# Fitting a minibinder to a bacterial transcriptional regulator

A tyrosine, with its flat ring and hydrogen-bonding tip, sits among nonpolar and acidic residues on a helical stretch of our target, an HTH-type transcriptional regulator from Shouchella lehensis. Every structure and binding effect here comes from calculation, not experiment.

Target: MKQEESFLTMCLYFTSNRFARKMTRIAEEAFKELDIAPSYAYVILLIKNNPGITQQELCSKLSIAPSTSTRFIKKLEGEGLIKRKTRWKTTHFNLSDKGELFSKDVEHALSDLRKQVVTIFGEENADNLAMYLTDLSEIIKEKG

Starting binder: GELSPEAKKRLEELKGEIEKAHKVYVSARAEAARTGSKKAKQAKDDALFVLLQAFGKYGKYANELQ

The predicted pose of the binder on its target:
């Protein structure tokens, strides 16, 4: 086999990012009727499932930088979807009533995303790949 | 398509190795989730690496057939 540009197929950094960009395009299609990008969906659902979550907890669970989480939070507050409350020098987040209602639309869009992914890969393959990526990501976090 | 009977048999054997490794991994993953112990988490990681190696053996052999 001739592989003059093996860094495009054998570099874990490049290949994982290429796959992520392709998945993002699929997610953007599933979310096209909502006024937020797919990345904000996980912040909304995480707050829904963990009322009172802190920004530090958001960053840890989503594997994102504090500056990124700040940008997401500001957007969601500006849309009136989340509320903050500071207690004992720590800021906590909850969904607003508008945010709770909007979270149902987010869940529907994520269901559509799953349907598209399952159509492409098959249910078993999609689930297995998600498990592998989750566990590999945890290995990297533990060594960091 | 037009693989020799020997190549088809070897690919099926390699697929079987993947299936076995996947079952071990899924079981170890469930045990790690249940107990949360460091030992169980390490067993999960080890099983995942064995599974990845099984995928690699299949891929390497398939490329050699081309």
């Amino acid at each position: 086999m001739k592989q003059e540009e093996s860094f495009l197929t054998m570099c874990l950094y490049f290949t994982s990012n290429r796959f992520a960009r392709k998945m993002t395009r699929i997610a953007e299609e599933a979310f096209k009727e909502l006024d937020i990008a797919p990345s904000y969906a996980y912040v909304i659902l995480l707050i829904k499932n963990n009322p009172g979550i802190t920004q530090q907890e958001l960053c840890s669970k989503l594997s994102i930088a504090p500056s990124t989480s700040t940008r997401f939070i500001k957007k969601l507050e500006g849309e009136g979807l989340i509320k903050r409350k500071t207690r004992w020098k720590t800021t906590h987040f909850n969904l607003s009533d508008k945010g709770e209602l909007f979270s149902k639309d987010v869940e529907h869009a994520l269901s559509d995303l799953r349907k598209q992914v399952v159509t492409i890969f098959g249910e078993e393959n999609a689930d297995n790949l998600a498990m592998y990526l989750t566990d590999l990501s945890e290995i990297i976090k533990e060594k960091g | 398509g037009e693989l020799s009977p020997e190549a088809k048999k070897r690919l099926e054997e390699l697929k079987g190795e993947i299936e076995k490794a996947h079952k071990v991994y899924v079981s170890a993953r469930a045990e790690a989730a249940r107990t949360g112990s460091k030992k169980a988490k390490q067993a999960k990681d080890d099983a995942l690496f064995v599974l990845l190696q099984a995928f690699g053996k299949y891929g390497k052999y398939a490329n050699e057939l081309q």

Residues numbered above 100 are the target's; the rest belong to the 66-residue binder. Each variant is compared with the working design, the best so far, and its mutations are discarded unless we say otherwise.

## Variant 1

Tyr25 lies on the binder's first helix, Leu48 and Leu51 on its second. The starting design has no reliable placement, so their partners are unknown. If we swap in p.Tyr25Glu + p.Leu48Met + p.Leu51Trp, does the binder hold on any differently?

Prediction: Yes, it loses hold. Its placement remains uncertain, leaving no contacts to explain why.

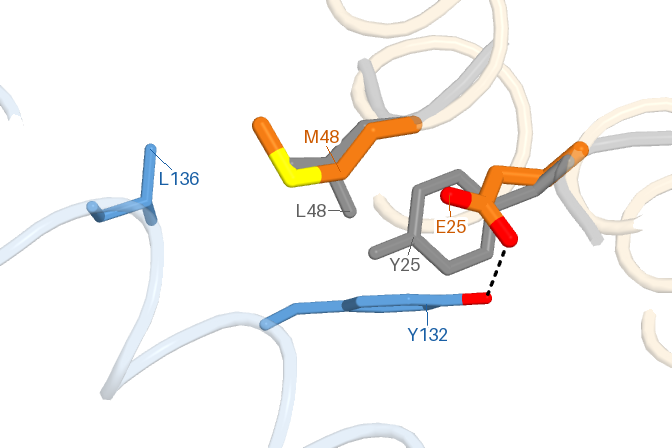
p.Tyr25Glu and p.Leu48Met near Tyr132 and Leu136, with the old binder overlaid on the new pose, old side chains gray, new ones orange and target residues blue. In every panel, a dashed line is a polar contact in that particular model; the text counts only contacts that most of the models share.

## Variant 2

Phe49, on the second helix, likewise has no known partner. Would p.Phe49Tyr tighten or loosen the grip?

Prediction: Neither, likely. With the added hydroxyl, the binder still lacks a dependable pose.

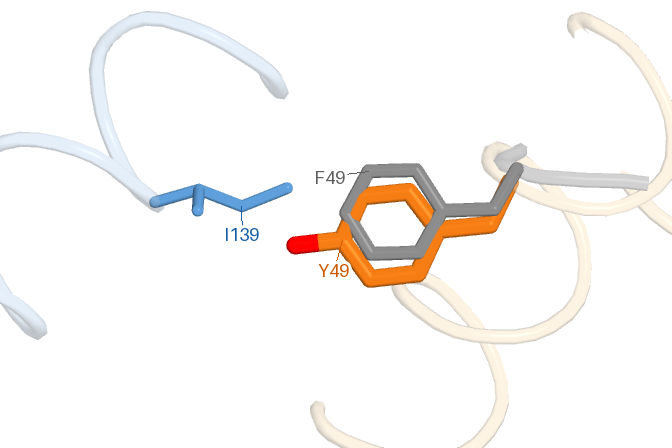
p.Phe49Tyr beside the target's Ile139.

## Variant 3

Leu51's contacts are still unknown. Is binding better after p.Leu51Thr, or not?

Prediction: Better, yes, and this becomes the working design. A credible pose emerges, with Thr51 grazing Tyr132. The smaller, more polar side chain may leave room for that ring, though so light a contact explains little.

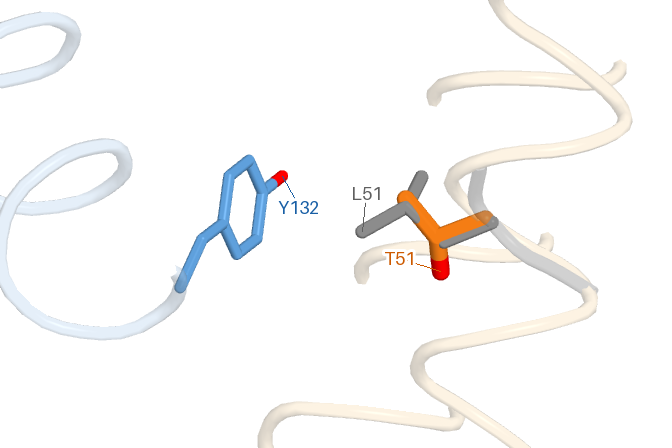
p.Leu51Thr beside the target's Tyr132.

## Variant 4

Phe55, on the second helix, rests against Tyr132. Should we consider p.Phe55His a downgrade?

Prediction: No, essentially a lateral move. His55 only brushes Tyr132 and Arg29 stops packing against Asp135, but Thr51 settles against the tyrosine. These shifts may cancel.

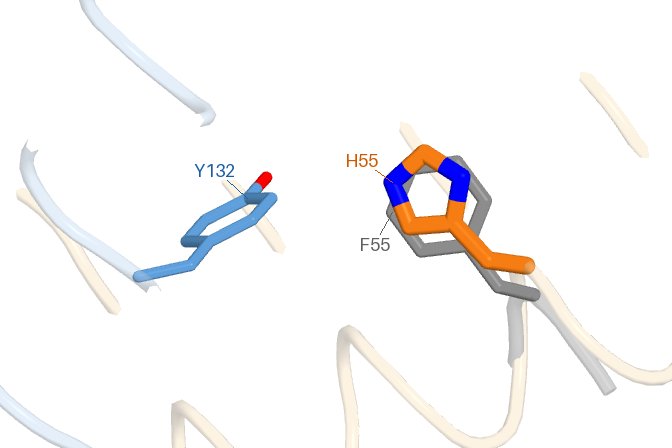
p.Phe55His beside the target's Tyr132.

## Variant 5

Val26, on the first helix, grazes Met131. On the second, Lys41 and Lys44 lie against Glu142 and Asp135 respectively, forming salt bridges. Does p.Val26Ile + p.Lys41Met + p.Lys44Tyr change the hold?

Prediction: Yes, it loses hold badly, and no reliable pose remains. Removing two positive charges opposite acidic residues is a plausible cause, though the three mutations cannot be separated.

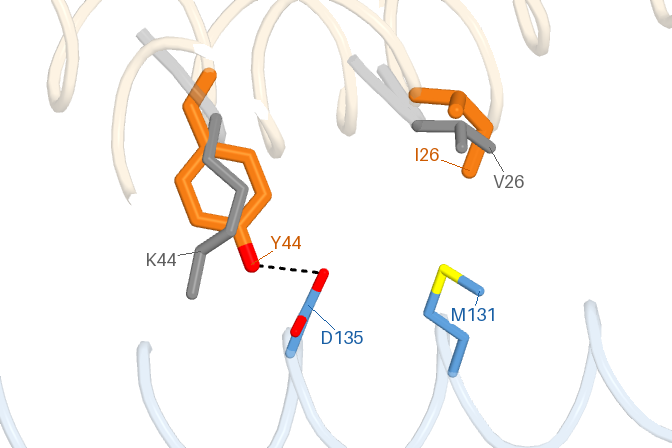
p.Lys44Tyr and p.Val26Ile with the target's Met131 and Asp135.

## Variant 6

On the second helix, Asp45 touches Ile139 close to the like-charged Glu142, Gln53 has no lasting target contact, and Phe55 meets Tyr132. Would p.Asp45Asn + p.Gln53Glu + p.Phe55His tighten or loosen the grip?

Prediction: Tighten it, and all three carry forward. Asn45 keeps Ile139, Glu53 finds no steady partner, and His55 skims Tyr132 while Thr51 packs against it. Lys44 gains a salt bridge to Glu138, and Lys41 loses its bridge to Glu142. Since His55 alone changed little, relieving repulsion at position 45 is a reasonable but unproven explanation.

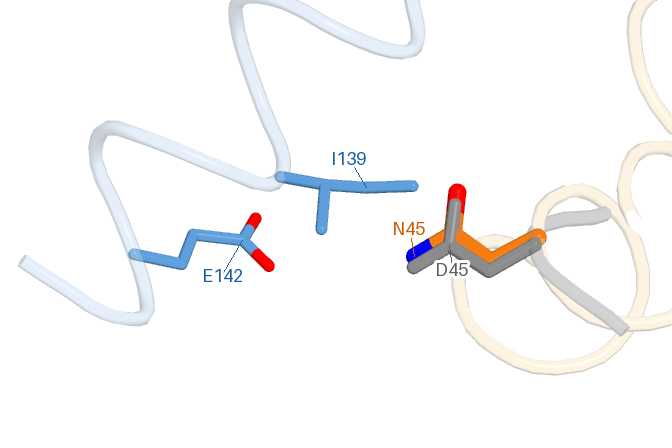
p.Asp45Asn with the target's Ile139 and Glu142.

## Variant 7

Asn45 now rests on Ile139. Is binding better after p.Asn45Phe, or not?

Prediction: Not better; about unchanged. The ring spreads across Glu138, Ile139 and Glu142, while Arg29 loses its packing with Asp135. Covering charged residues with a nonpolar ring probably earns little.

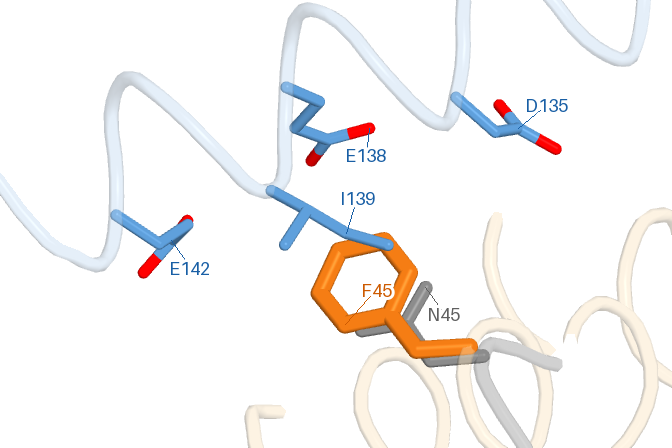
p.Asn45Phe with the target's Asp135, Glu138, Ile139 and Glu142.

## Variant 8

Tyr25 lies against Tyr132 and Asp135, hydrogen-bonding to Asp135 and the Met131 backbone. Arg29, a turn along, packs against Met131 and Asp135 and forms a salt bridge with the latter. Lys44 bridges to Asp135 and Glu138. Is p.Tyr25Lys + p.Arg29Lys + p.Lys44Arg a downgrade?

Prediction: Yes, a steep one, with no trustworthy pose. All three replacements are positive, so complementing the target's charge seems insufficient without the right shapes.

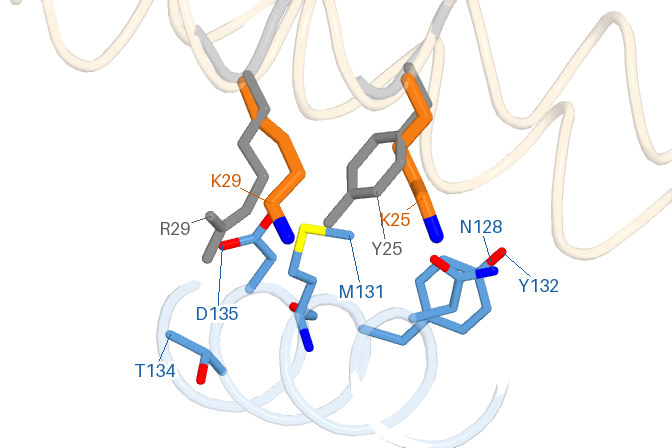
p.Tyr25Lys and p.Arg29Lys overlaid on the earlier pose, near Met131, Tyr132 and Asp135.

## Variant 9

His22, on the first helix, touches and hydrogen-bonds to Asn128 and Tyr132. Arg29 meets Met131 and Asp135, and Phe49 rests on Ile139. If we swap in p.His22Tyr + p.Arg29Phe + p.Phe49Tyr, does the binder hold on differently?

Prediction: Yes, far more weakly, and its placement becomes uncertain. Phenylalanine cannot form Arg29's salt bridge, and Tyr22 may crowd its neighbors. Tyr49 was neutral earlier, but in a design with no clear pose.

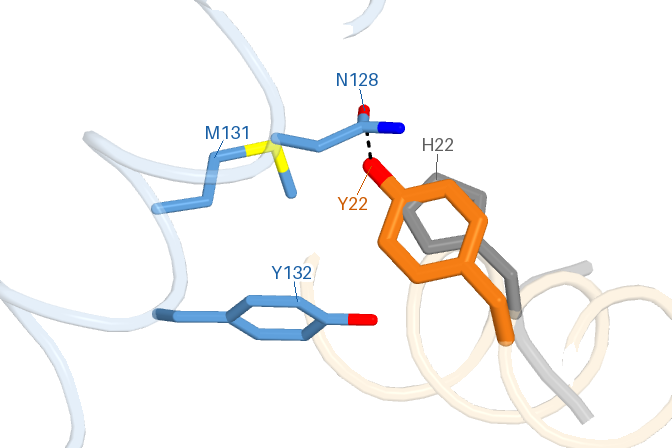
p.His22Tyr with the target's Asn128, Met131 and Tyr132.

## Variant 10

Arg29 pairs with Asp135, Asn45 touches Ile139, and Leu48 nestles against Tyr132 and Leu136. Would p.Arg29Glu + p.Asn45Leu + p.Leu48Ala tighten or loosen the grip?

Prediction: Loosen it greatly, leaving no dependable pose. Glu29 would face a like charge, and Ala48 could leave a hollow in the nonpolar contact. Either might contribute.

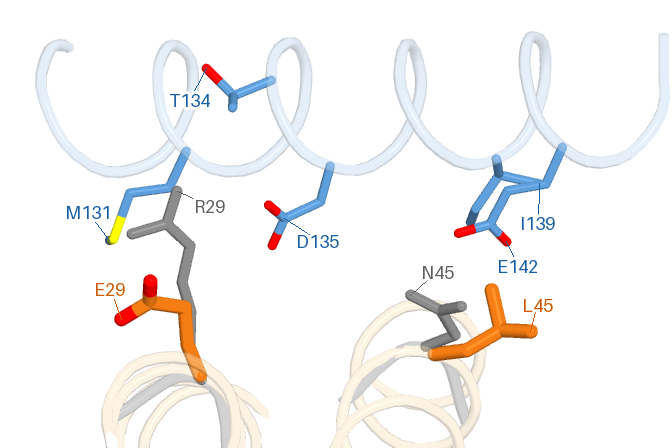
p.Arg29Glu and p.Asn45Leu overlaid on the earlier pose, near Met131, Asp135, Ile139 and Glu142.

## Variant 11

Arg29 lies along both Met131 and Asp135, besides making its salt bridge. Is binding better after p.Arg29Lys alone, or not?

Prediction: No, it is worse. Lys29 keeps the bridge and the Met131 contact but no longer packs against Asp135. Arginine's broad, flat tip probably supplies a fit that charge alone cannot.

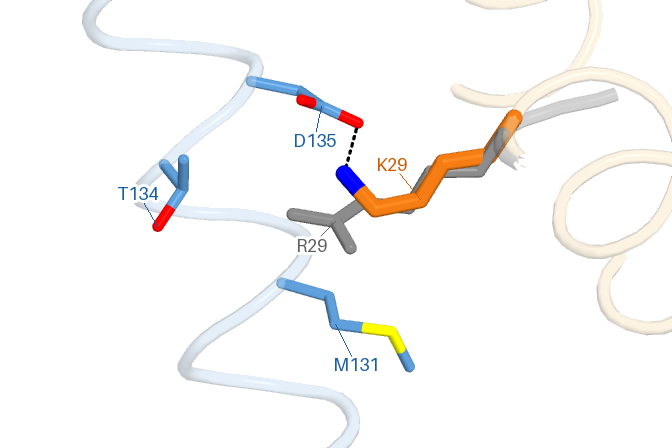
p.Arg29Lys with the target's Met131, Thr134 and Asp135.

## Variant 12

Tyr25 combines packing against Tyr132 with hydrogen bonds to Asp135 and the Met131 backbone. Should p.Tyr25Arg count as a downgrade?

Prediction: Yes, a large one, and the binder has no convincing placement. Arginine could in principle pair with Asp135, but this spot apparently favors a rigid ring that packs while positioning a hydroxyl. That also fits the losses in variants carrying Glu25 or Lys25.

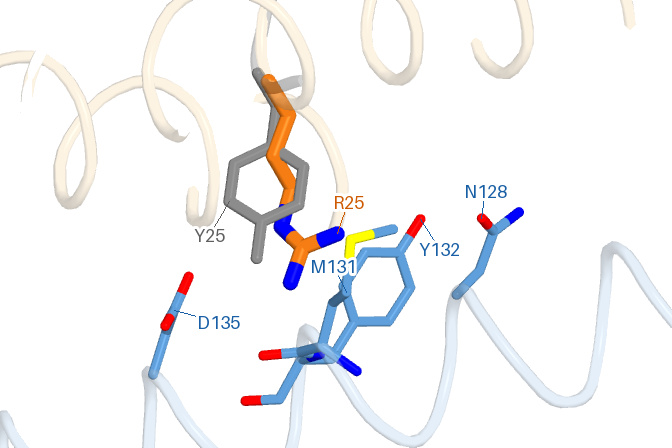
p.Tyr25Arg overlaid on the earlier pose, near Asn128, Met131, Tyr132 and Asp135.

## Variant 13

Val26 brushes Met131, Arg29 engages Met131 and Asp135, and Leu52, on the second helix, leans on Leu136. Does p.Val26Phe + p.Arg29Val + p.Leu52Val change the hold?

Prediction: Yes, it loses much of its hold, along with any clear pose. Val29 cannot make a salt bridge, Val52 may fall short of Leu136, and Phe26 adds bulk; their shares are unknown.

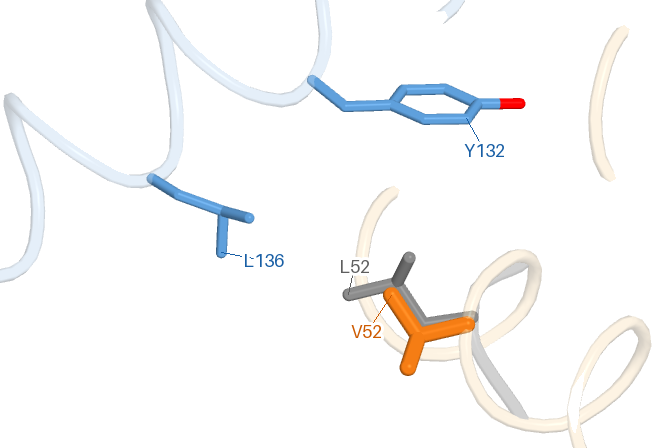
p.Leu52Val overlaid on the earlier pose, near Tyr132 and Leu136.

## Variant 14

His22 hydrogen-bonds to Asn128 and Tyr132, Lys44 pairs with Asp135 and Glu138, and Leu48 contacts Tyr132 and Leu136. Would p.His22Met + p.Lys44Tyr + p.Leu48Phe tighten or loosen the grip?

Prediction: Loosen it sharply, with no reliable pose left. The likely costs are lost hydrogen bonds, lost salt bridges and perhaps crowding at position 48, none tested separately.

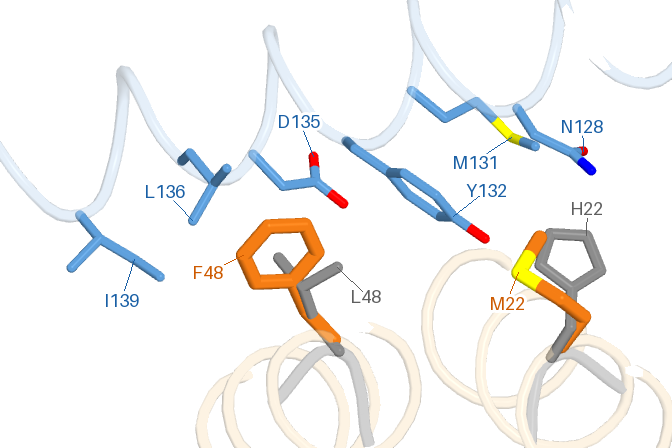
p.Leu48Phe and p.His22Met overlaid on the earlier pose, near Asn128, Tyr132 and Leu136.

## Variant 15

His22 both packs against and hydrogen-bonds to Asn128 and Tyr132. Is binding better after p.His22Asn, or not?

Prediction: Better, yes, and Asn22 joins the working design. It retains only the hydrogen bond to Tyr132, so the contacts do not explain the gain. A compact polar group may fit more easily, consistent with the poor results of variants containing Tyr22 or Met22.

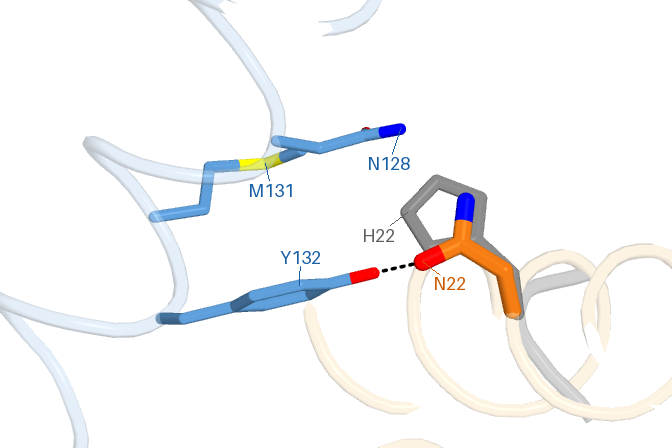
p.His22Asn with the target's Asn128, Met131 and Tyr132.

## Variant 16

Lys57, on the second helix, makes no lasting target contact. Is p.Lys57Arg a downgrade?

Prediction: No, essentially a lateral move. Arg57 keeps the charge and also stays off the interface, which probably explains the indifference.

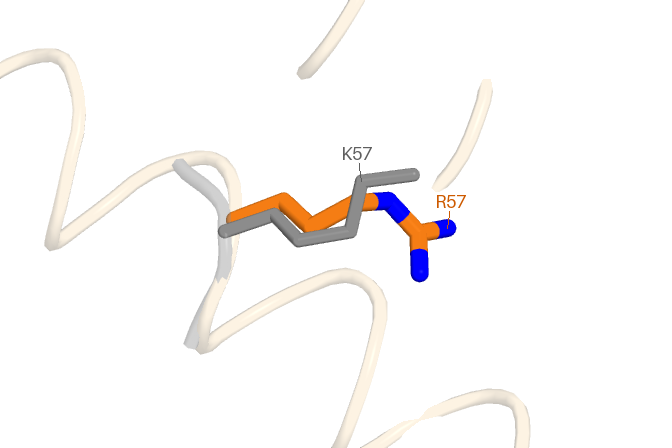
p.Lys57Arg, with no target residue close enough to draw.

## Variant 17

Asn63, near the end of the second helix, has no steady target partner. If we swap in p.Asn63Asp, does the binder hold on any differently?

Prediction: Yes, it holds on better, and we keep the mutation. Asp63 has no steady partner either, so contacts offer no explanation.

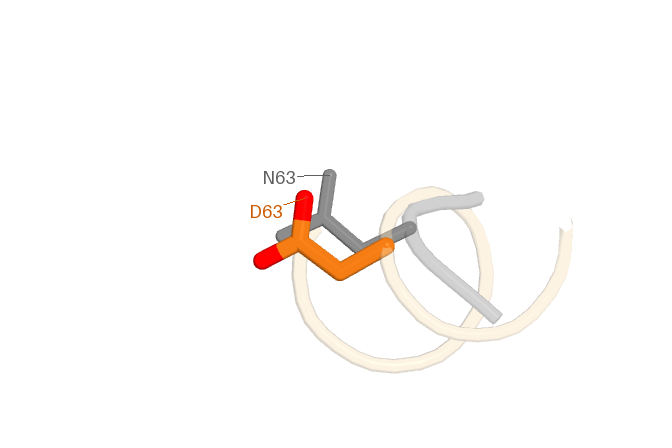
p.Asn63Asp, with no target residue close enough to draw.

## What this target wants

The best design carries p.His22Asn + p.Asp45Asn + p.Leu51Thr + p.Gln53Glu + p.Phe55His + p.Asn63Asp. It has a confidently modelled interface and is predicted to bind far better than the start.

Final binder: GELSPEAKKRLEELKGEIEKANKVYVSARAEAARTGSKKAKQAKNDALFVTLEAHGKYGKYADELQ

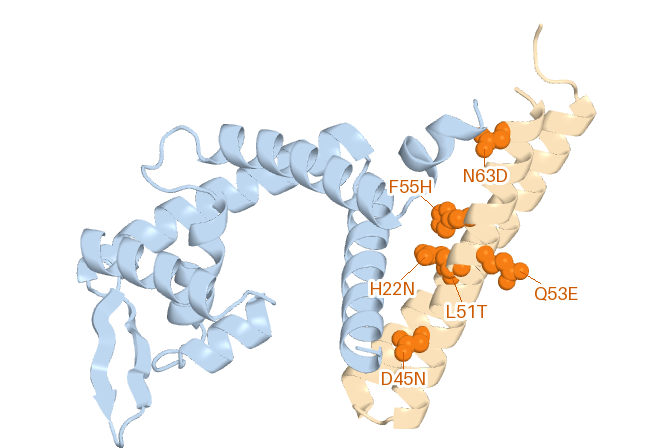
The final complex, with the target pale blue, the binder pale orange and side chains that differ from the start as orange spheres.

On the first helix, the predictions favor a small polar residue at 22, where asparagine hydrogen-bonds to both Asn128 and Tyr132 in the final model. They favor tyrosine at 25, packing against Met131 and Tyr132 while hydrogen-bonding to Asp135 and the Met131 backbone, and arginine at 29, lying along Met131 and pairing with Asp135. Single mutations support all three choices.

On the second helix, they favor a small Thr51 beside Tyr132 and an uncharged residue at 45 against Ile139. Leu48 covers Tyr132 and Leu136, Leu52 meets Leu136, and Phe49 meets Ile139. Lys44 pairs with Asp135, and Lys41 again bridges to Glu142 in the final model. The case for these leucines and lysines rests on contacts and combined mutations, so it is less certain.

The predictions argue against replacing Tyr25 or Arg29, even with a positive residue, and more tentatively against bulk at 22, resizing the leucines, removing the lysines' charge or placing acids opposite Asp135 and Glu142.